# Antibody replacements against a Methyloligella KTSC domain

The starting antibody Fv covers a helix bearing acidic and hydrophobic side chains, the loop that follows it, and an N-terminal stretch of a KTSC domain-containing protein from Methyloligella. All structures and changes in binding described here are computed, not measured.

Target: MPYVNSGSIVYVEHDAKRSTMEITFRDVGTFTFHGVSEEVYLAFLDAPSQGRFYSDHIRQNYPSTFAGSVIEPMRSVPVFAS

Starting design: VH: EVQLQESGPGLVKPSETLSLTCTVSGFSVRRNPISWVRQPPGKGLEWLGVMRILGIANYNSVFKSRLTISKDNSKNQVSLKLSSVTAADTAVYYCARKRAIYGPLDYWGQGTLVTVSS VL: DIVLTQSPDSLAVSLGERATINCRASESVIGDDGIALHWFQQKPGQPPKLLIYRASDRASGIPDRFSGSGSRTDFTLTISSLQAEDVAVYYCHQFLKIPATFGGGTKVEIK

Predicted starting complex, target first:
């Protein structure tokens, strides 16, 4: 399950058609989070701290893929509706 | 290509309202914050405020009572109004894109000079 | 407000020599997402251009001679081998807290 250190998120992109959000972490790579609505993406971008928003609302609430592997969240219910 | 362009009257009378528009192309103001920054001639840079992605503006408290920043997502524009201007408000006014991740002002408009004069 | 104090106010450096610009913040600029301290170059008649973000990361297209370092409150911009096109005013900038603030600027000239 992805986690964030200070300054570790370097890129975020959202595909509204697929409801996916790609997050690139410095020195780690890119994770694709699934079931992420555009509303959640815009809230992420607008947050005072992207690292804190990621930790509080994304990391444990959405399944992700990294290098073809599926990573299940600790929490199966999303914080925001998709 | 990413472009920001400031527009508005170059001359404003004292006590009136300065009104500027930042027109953006190559990216959307729906997904990117826009800051306003000014520079009096021969002086340094002064941050005025930011229009956030969700439509809430944050202001430099020095200008808060006089300053309004708004946006129109459909026109891809962000606007600045500064009321009750004085000669001290004469400056080049810039709009700039704030990166949502890590927050630098990575693209700037060319700036527009606004002179406050009787 | 976080006050950024730049030194020196102006700097004359021979071509090919090292230029060093300092920025001191009145309080820490380390946030949850890293160091919220950035550097801009402004040439006469032009808007500012981003050089360095988060204290040490070069913006796209910025030559290797520009580097940034520092932590918490003390930051340095270094031009390792000054070129003629580097004549400009340099500003540090923070956006950890509102209001965002700029340093007073450092004018770099050829000696």
């Amino acid at each position: 399950m992805p986690y964030v250190n200070s300054g570790s998120i370097v890129y975020v992109e959202h595909d509204a058609k697929r409801s996916t959000m790609e997050i690139t972490f410095r020195d780690v790579g890119t994770f694709t989070f699934h079931g992420v609505s555009e509303e959640v993406y815009l809230a992420f971008l607008d947050a005072p701290s992207q690292g804190r928003f990621y930790s509080d609302h994304i990391r444990q609430n959405y399944p992700s893929t990294f290098a073809g592997s599926v990573i299940e969240p600790m929490r199966s219910v999303p914080v925001f509706a998709s | 290509e990413v472009q920001l362009q400031e527009s508005g009257p170059g001359l404003v009378k004292p006590s009136e309202t300065l009104s500027l528009t930042c027109t953006v192309s190559g990216f959307s103001v729906r997904r990117n914050p826009i800051s306003w920054v000014r520079q009096p001639p021969g002086k340094g840079l002064e941050w005025l405020g930011v229009m956030r992605i969700l439509g809430i503006a944050n202001y430099n408290s020095v200008f808060k009572s006089r300053l309004t920043i708004s946006k129109d997502n459909s026109k891809n524009q962000v606007s600045l109004k500064l009321s009750s201007v004085t000669a001290a408000d004469t400056a080049v006014y810039y709009c700039a894109r704030k990166r949502a991740i890590y927050g630098p002002l990575d693209y700037w408009g060319q700036g527009t000079l606004v002179t406050v004069s009787s | 407000d976080i006050v950024l104090t730049q030194s020196p106010d102006s700097l004359a450096v021979s071509l090919g020599e090292r230029a060093t610009i300092n920025c001191r913040a009145s309080e820490s600029v380390i946030g949850d997402d890293g160091i919220a301290l950035h550097w801009f170059q402004q040439k006469p008649g032009q808007p500012p251009k981003l050089l360095i973000y988060r204290a040490s990361d070069r913006a796209s297209g910025i030559p290797d001679r520009f580097s940034g370092s520092g932590s918490r409150t003390d930051f340095t911009l270094t031009i390792s081998s000054l070129q003629a096109e580097d004549v400009a005013v340099y500003y540090c900038h923070q956006f950890l807290k509102i209001p965002a603030t700029f340093g007073g600027g450092t004018k770099v000239e050829i000696k």

Numbering is sequential along each chain.

## Step 1

With heavy-chain Arg31 to Asn and Ile101 to Glu, predicted affinity falls relative to the starting design, which is kept. Arg31 originally pairs with target Glu38, and Ile101 lies against target Ile9, Val10, Val12 and Gln50. The variant cannot be placed reliably, perhaps because it sacrifices a salt bridge and puts charge on a hydrophobic patch.

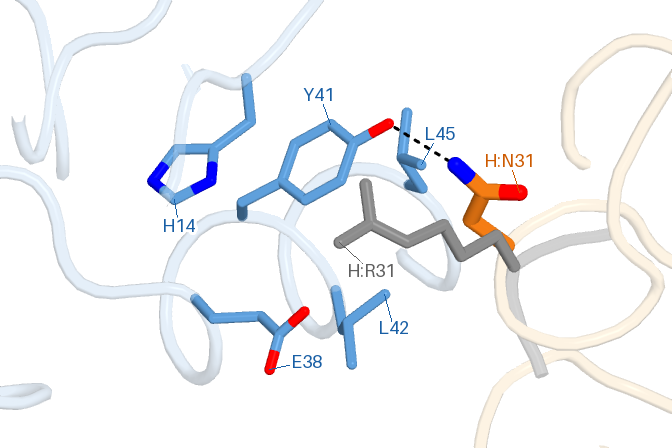
Heavy-chain Arg31 to Asn near target Glu38 and Tyr41, with the old side chain gray, the new orange and the target blue. These views use one predicted model apiece and draw its polar contacts as dashes; the description keeps to bonds found in a majority of the models.

## Step 2

The variant with heavy-chain Ile56 to Asn and Ala100 to Val is predicted to bind better, and both replacements carry forward. Ala100 meets target Leu45, whereas the larger valine also reaches Gln50. Neither residue at position 56 makes lasting contact, so improved packing at 100 is the likelier explanation.

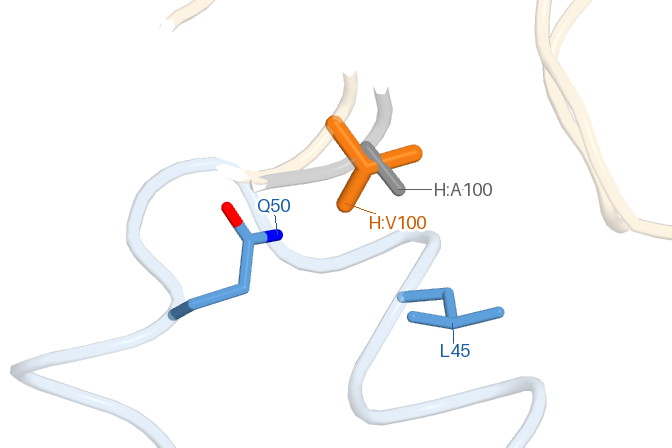
Heavy-chain Ala100 to Val beside target Leu45 and Gln50.

## Step 3

Relative to the best design so far, heavy-chain Arg52 to Pro and Leu54 to Lys with light-chain Asp33 to Asn greatly weaken the modelled association and are discarded. No dependable pose emerges. The replacements remove the arginine's salt bridge to target Asp46, put charge beside target Leu42, and alter a hydrogen-bond partner of target Ser49, Gln50 and Gly51. Any could be responsible.

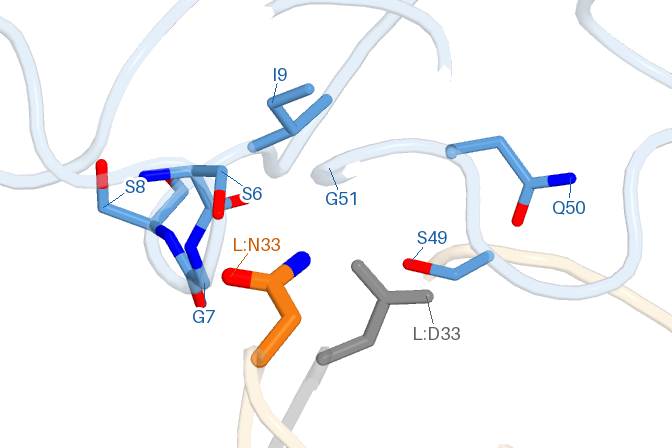
Light-chain Asp33 to Asn, overlaid on the earlier pose, near target Ser49, Gln50 and Gly51.

## Step 4

Heavy-chain Arg30 to Lys and Arg52 to Lys are predicted to impair binding and are dropped. The charges remain, yet the respective salt bridges to target Glu38 and Asp46 disappear. Arginine's longer reach and broad guanidinium group may suit these carboxylates better.

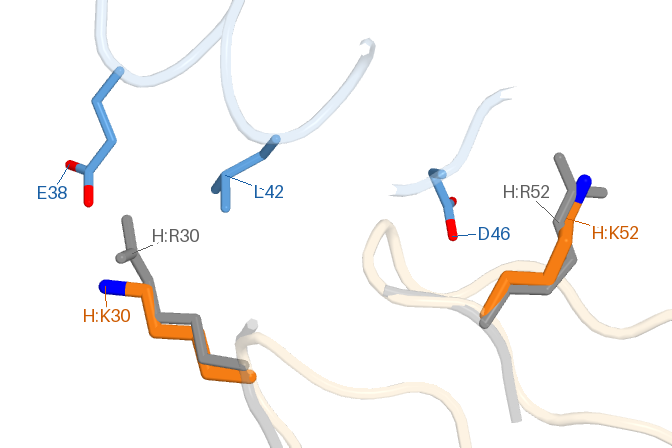
Heavy-chain Arg30 to Lys and Arg52 to Lys near target Glu38, Leu42 and Asp46.

## Step 5

Compared with the best design so far, heavy-chain Pro33 to Val, Val100 to Ala and Tyr102 to Gly are expected to bind worse and are not retained. Alanine only grazes target Leu45 and Gln50, glycine loses the tyrosine's contact with target Val10, and position 33 stays disengaged. Reduced packing plausibly explains the decline.

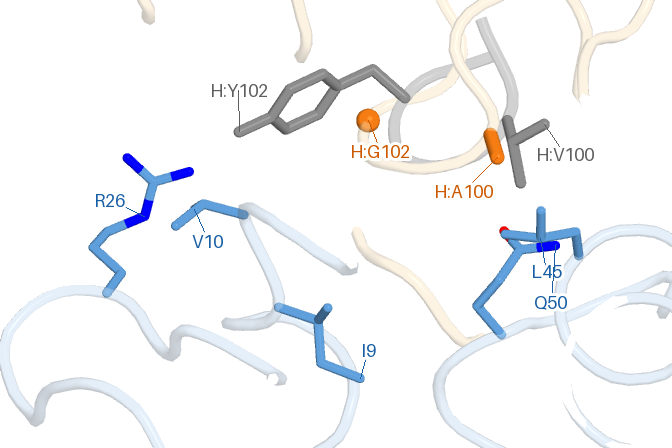
Heavy-chain Val100 to Ala and Tyr102 to Gly near target Val10, Leu45 and Gln50.

## Step 6

Heavy-chain Ile53 to Pro with Val100 to Gly likely makes a far poorer binder, according to the prediction, and is set aside. Ile53 rests on target Leu42 and Leu45 and hydrogen-bonds through its backbone to Asp46. Proline lacks a backbone NH and glycine a side chain, which may explain why no reliable pose results.

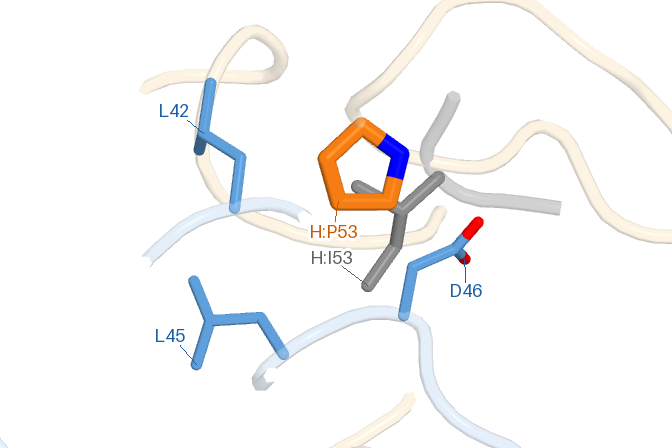
Heavy-chain Ile53 to Pro beside target Leu42, Leu45 and Asp46.

## Step 7

For heavy-chain Tyr102 to Arg with light-chain Asp33 to Phe, computed affinity falls, and neither is kept. Arg102 loses the contact with target Val10. Phe33 lies against target Ile9 and Gln50 but cannot reproduce the aspartate's hydrogen bonds. The pose shifts, and light-chain Asp32 takes over bonds to target Ser49 and Gln50, apparently without fully compensating.

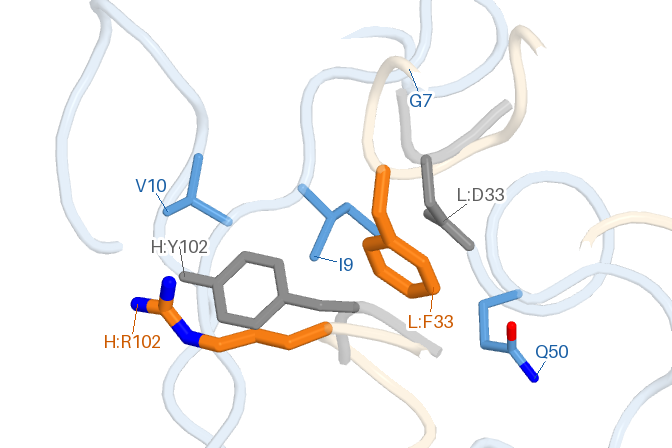
Light-chain Asp33 to Phe and heavy-chain Tyr102 to Arg near target Ile9, Val10 and Gln50, with the old binder overlaid on the new pose.

## Step 8

The variant with heavy-chain Leu54 to Gln and light-chain Asp33 to Asn and Asp57 to Ser is predicted to bind far worse and is discarded. Its placement is uncertain. Asp57 only brushes target Arg26 beforehand, so suspicion falls more on the new polar group beside target Leu42 and the charge lost near target Ser49.

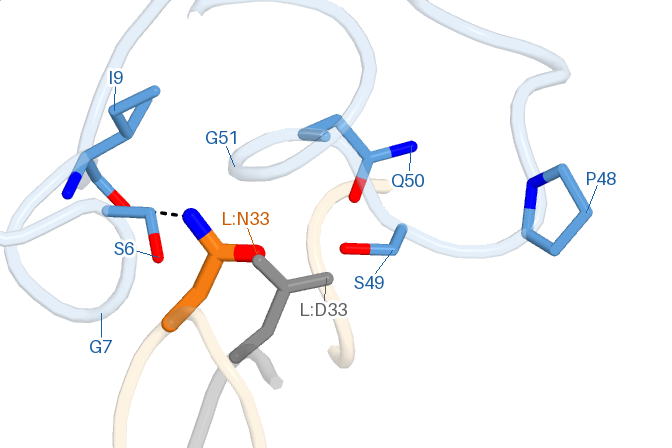
Light-chain Asp33 to Asn near target Ser49, Gln50 and Gly51.

## Step 9

Heavy-chain Leu54 to Phe and Asp106 to Trp with light-chain Arg54 to Thr strengthen the modelled association, giving a new best design so far. In a shifted pose, Phe54 covers target Ala43 as well as Leu42 and Asp46. Position 106, previously disengaged, now meets target Phe80 and Ala81. Thr54 gives up a hydrogen bond to target Gly7 but removes a like charge near target Arg26. Added packing and relieved repulsion may both contribute.

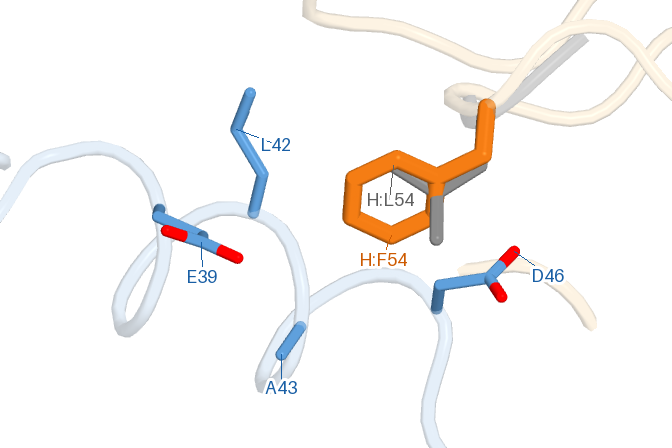
Heavy-chain Leu54 to Phe beside target Leu42, Ala43 and Asp46, with the old binder overlaid on the new pose.

## Step 10

Heavy-chain Val100 to Ile with light-chain Gly34 to Arg is expected to impair binding severely and is dropped. Val100 now sits against target Leu45, Gln50 and Val79, while Gly34 has no persistent partner. Either enlargement could crowd the interface, but without a trustworthy pose the cause remains open.

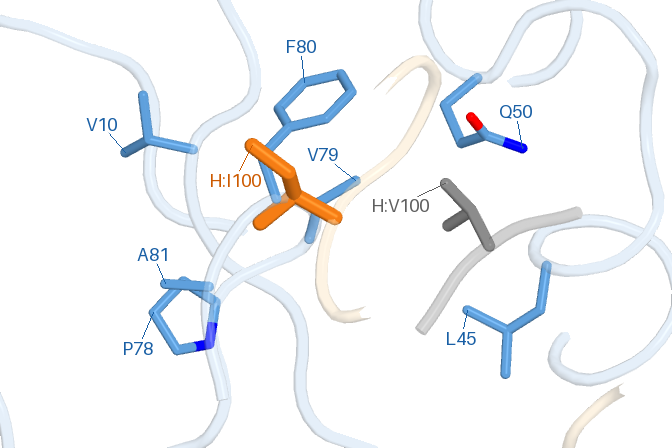
Heavy-chain Val100 to Ile, overlaid on the earlier pose, near target Leu45, Gln50 and Val79.

## Step 11

Relative to the best design so far, heavy-chain Pro33 to Met and Tyr107 to His are predicted to bind better, and both carry forward. Methionine reaches target Asp46, which neither proline nor valine does, while position 107 stays out of contact. The longer side chain may supply the gain, although heavy-chain Ile101 loses contacts with target Leu45 and Asp46.

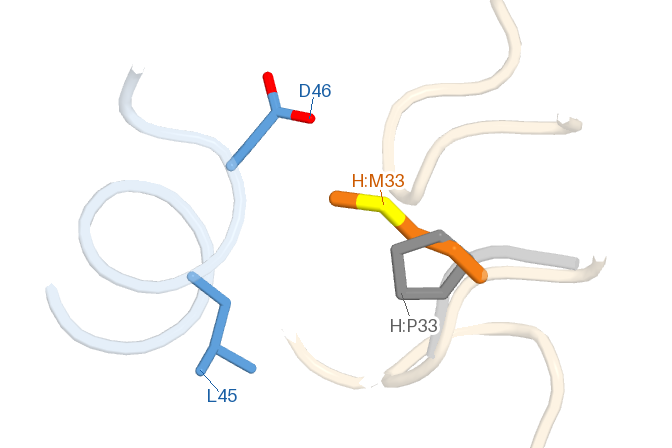
Heavy-chain Pro33 to Met near target Leu45 and Asp46.

## Step 12

Heavy-chain Arg31 to Phe, Phe54 to Gln and Val100 to Leu give a much poorer predicted binder and are not retained. Phe31 preserves packing but forfeits the salt bridge to target Glu38, and Gln54 loses target Leu42 and Ala43. As the pose moves, Leu100 trades target Val4 and Leu45 for Val12 and Phe44. The loosened hold on the helix probably matters.

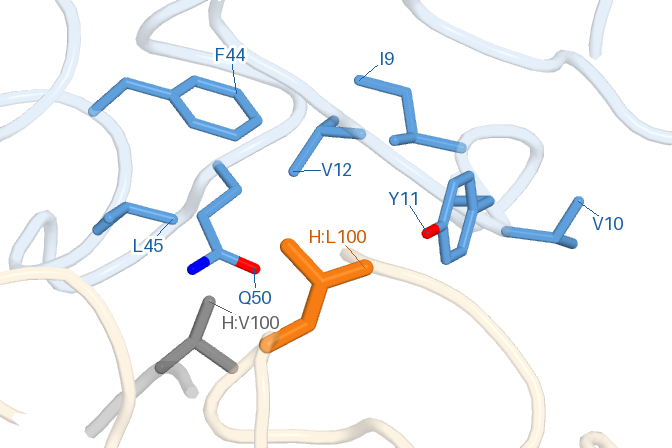
Heavy-chain Val100 to Leu near target Val12, Phe44, Leu45 and Gln50.

## Step 13

With heavy-chain Arg30 to Lys and Val100 to Ile plus light-chain Asp57 to Trp, predicted affinity falls, and the variant is set aside. In the altered pose, Lys30 keeps the salt bridge to target Glu38, and Ile100 still meets target Leu45 and Gln50. Trp57 replaces the aspartate's salt bridge to target Arg26 with packing, possibly a poor exchange.

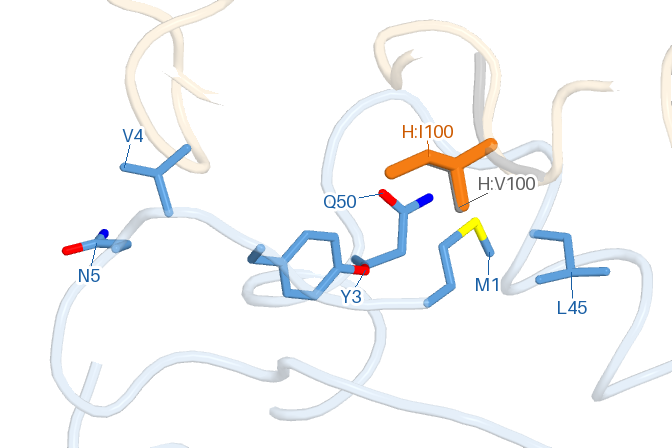
Heavy-chain Val100 to Ile near target Tyr3, Leu45 and Gln50.

## Step 14

The variant with heavy-chain Arg52 to Phe and light-chain Ser60 to Thr is expected to bind far worse and is discarded. It has no convincing pose. Ser60 hardly reaches target Tyr3, so the likelier cause is losing the arginine's salt bridge and hydrogen bond to target Asp46, which phenylalanine cannot form.

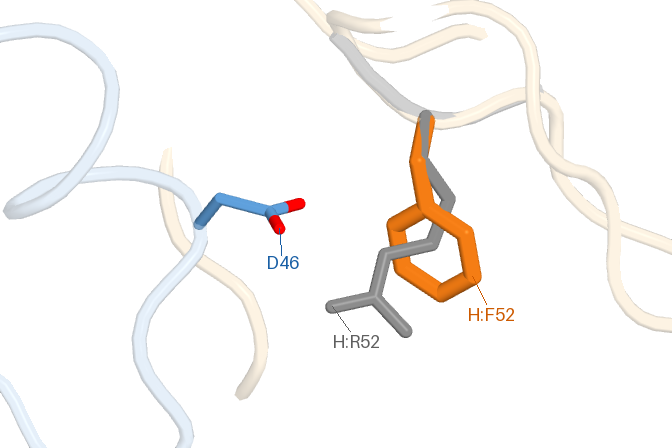
Heavy-chain Arg52 to Phe, overlaid on the earlier pose, beside target Asp46.

## Step 15

Heavy-chain Phe54 to Glu with light-chain Asp57 to Glu greatly weakens the modelled association and is dropped. Glu57 preserves the salt bridge to target Arg26. Glu54, however, loses packing on target Leu42 and Ala43 and brings negative charge near Asp46, making it the more plausible culprit.

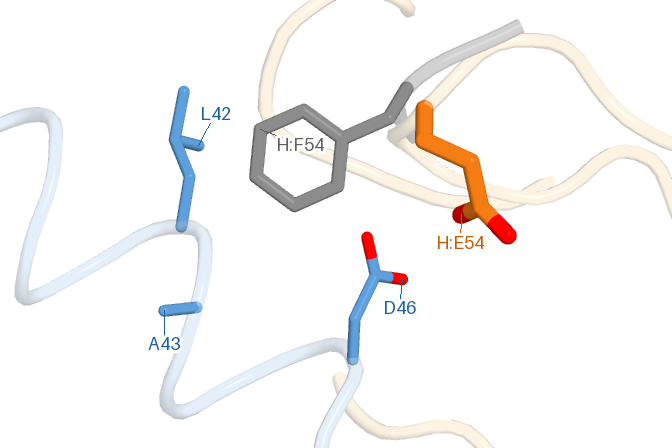
Heavy-chain Phe54 to Glu beside target Leu42, Ala43 and Asp46.

## What the target favors

The overall best design comes from step 11 and is predicted to bind far better than the start, with a confidently modelled interface. It carries heavy-chain Met33, Phe54, Asn56, Val100, Trp106 and His107, and light-chain Thr54.

Final design: VH: EVQLQESGPGLVKPSETLSLTCTVSGFSVRRNMISWVRQPPGKGLEWLGVMRIFGNANYNSVFKSRLTISKDNSKNQVSLKLSSVTAADTAVYYCARKRVIYGPLWHWGQGTLVTVSS VL: DIVLTQSPDSLAVSLGERATINCRASESVIGDDGIALHWFQQKPGQPPKLLIYTASDRASGIPDRFSGSGSRTDFTLTISSLQAEDVAVYYCHQFLKIPATFGGGTKVEIK

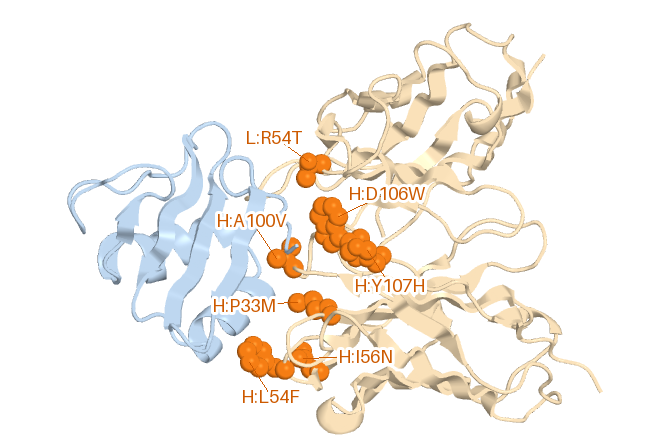
The final complex, with the target pale blue, the binder pale orange and side chains that differ from the start as orange spheres.

Although no replacement is tested alone, the predictions favor charge pairing around a hydrophobic center. Heavy-chain Arg30 and Arg31 pair with target Glu38, and heavy-chain Arg52 with target Asp46, against which heavy-chain Met33 also rests. Heavy-chain Ile53, Phe54 and Val100 together cover target Leu42, Ala43 and Leu45, while heavy-chain Tyr102 and Trp106 end up against target Pro48 and Tyr3, respectively.

On the light chain, the predictions favor aspartates: Asp32 for target Arg52, Asp57 for target Arg26, and Asp33 for hydrogen bonds to target Ser49, Gln50 and Gly51. They argue against polar or charged side chains at heavy-chain 54, anything smaller or larger than valine at heavy-chain 100, and replacing heavy-chain Arg52 or light-chain Asp33.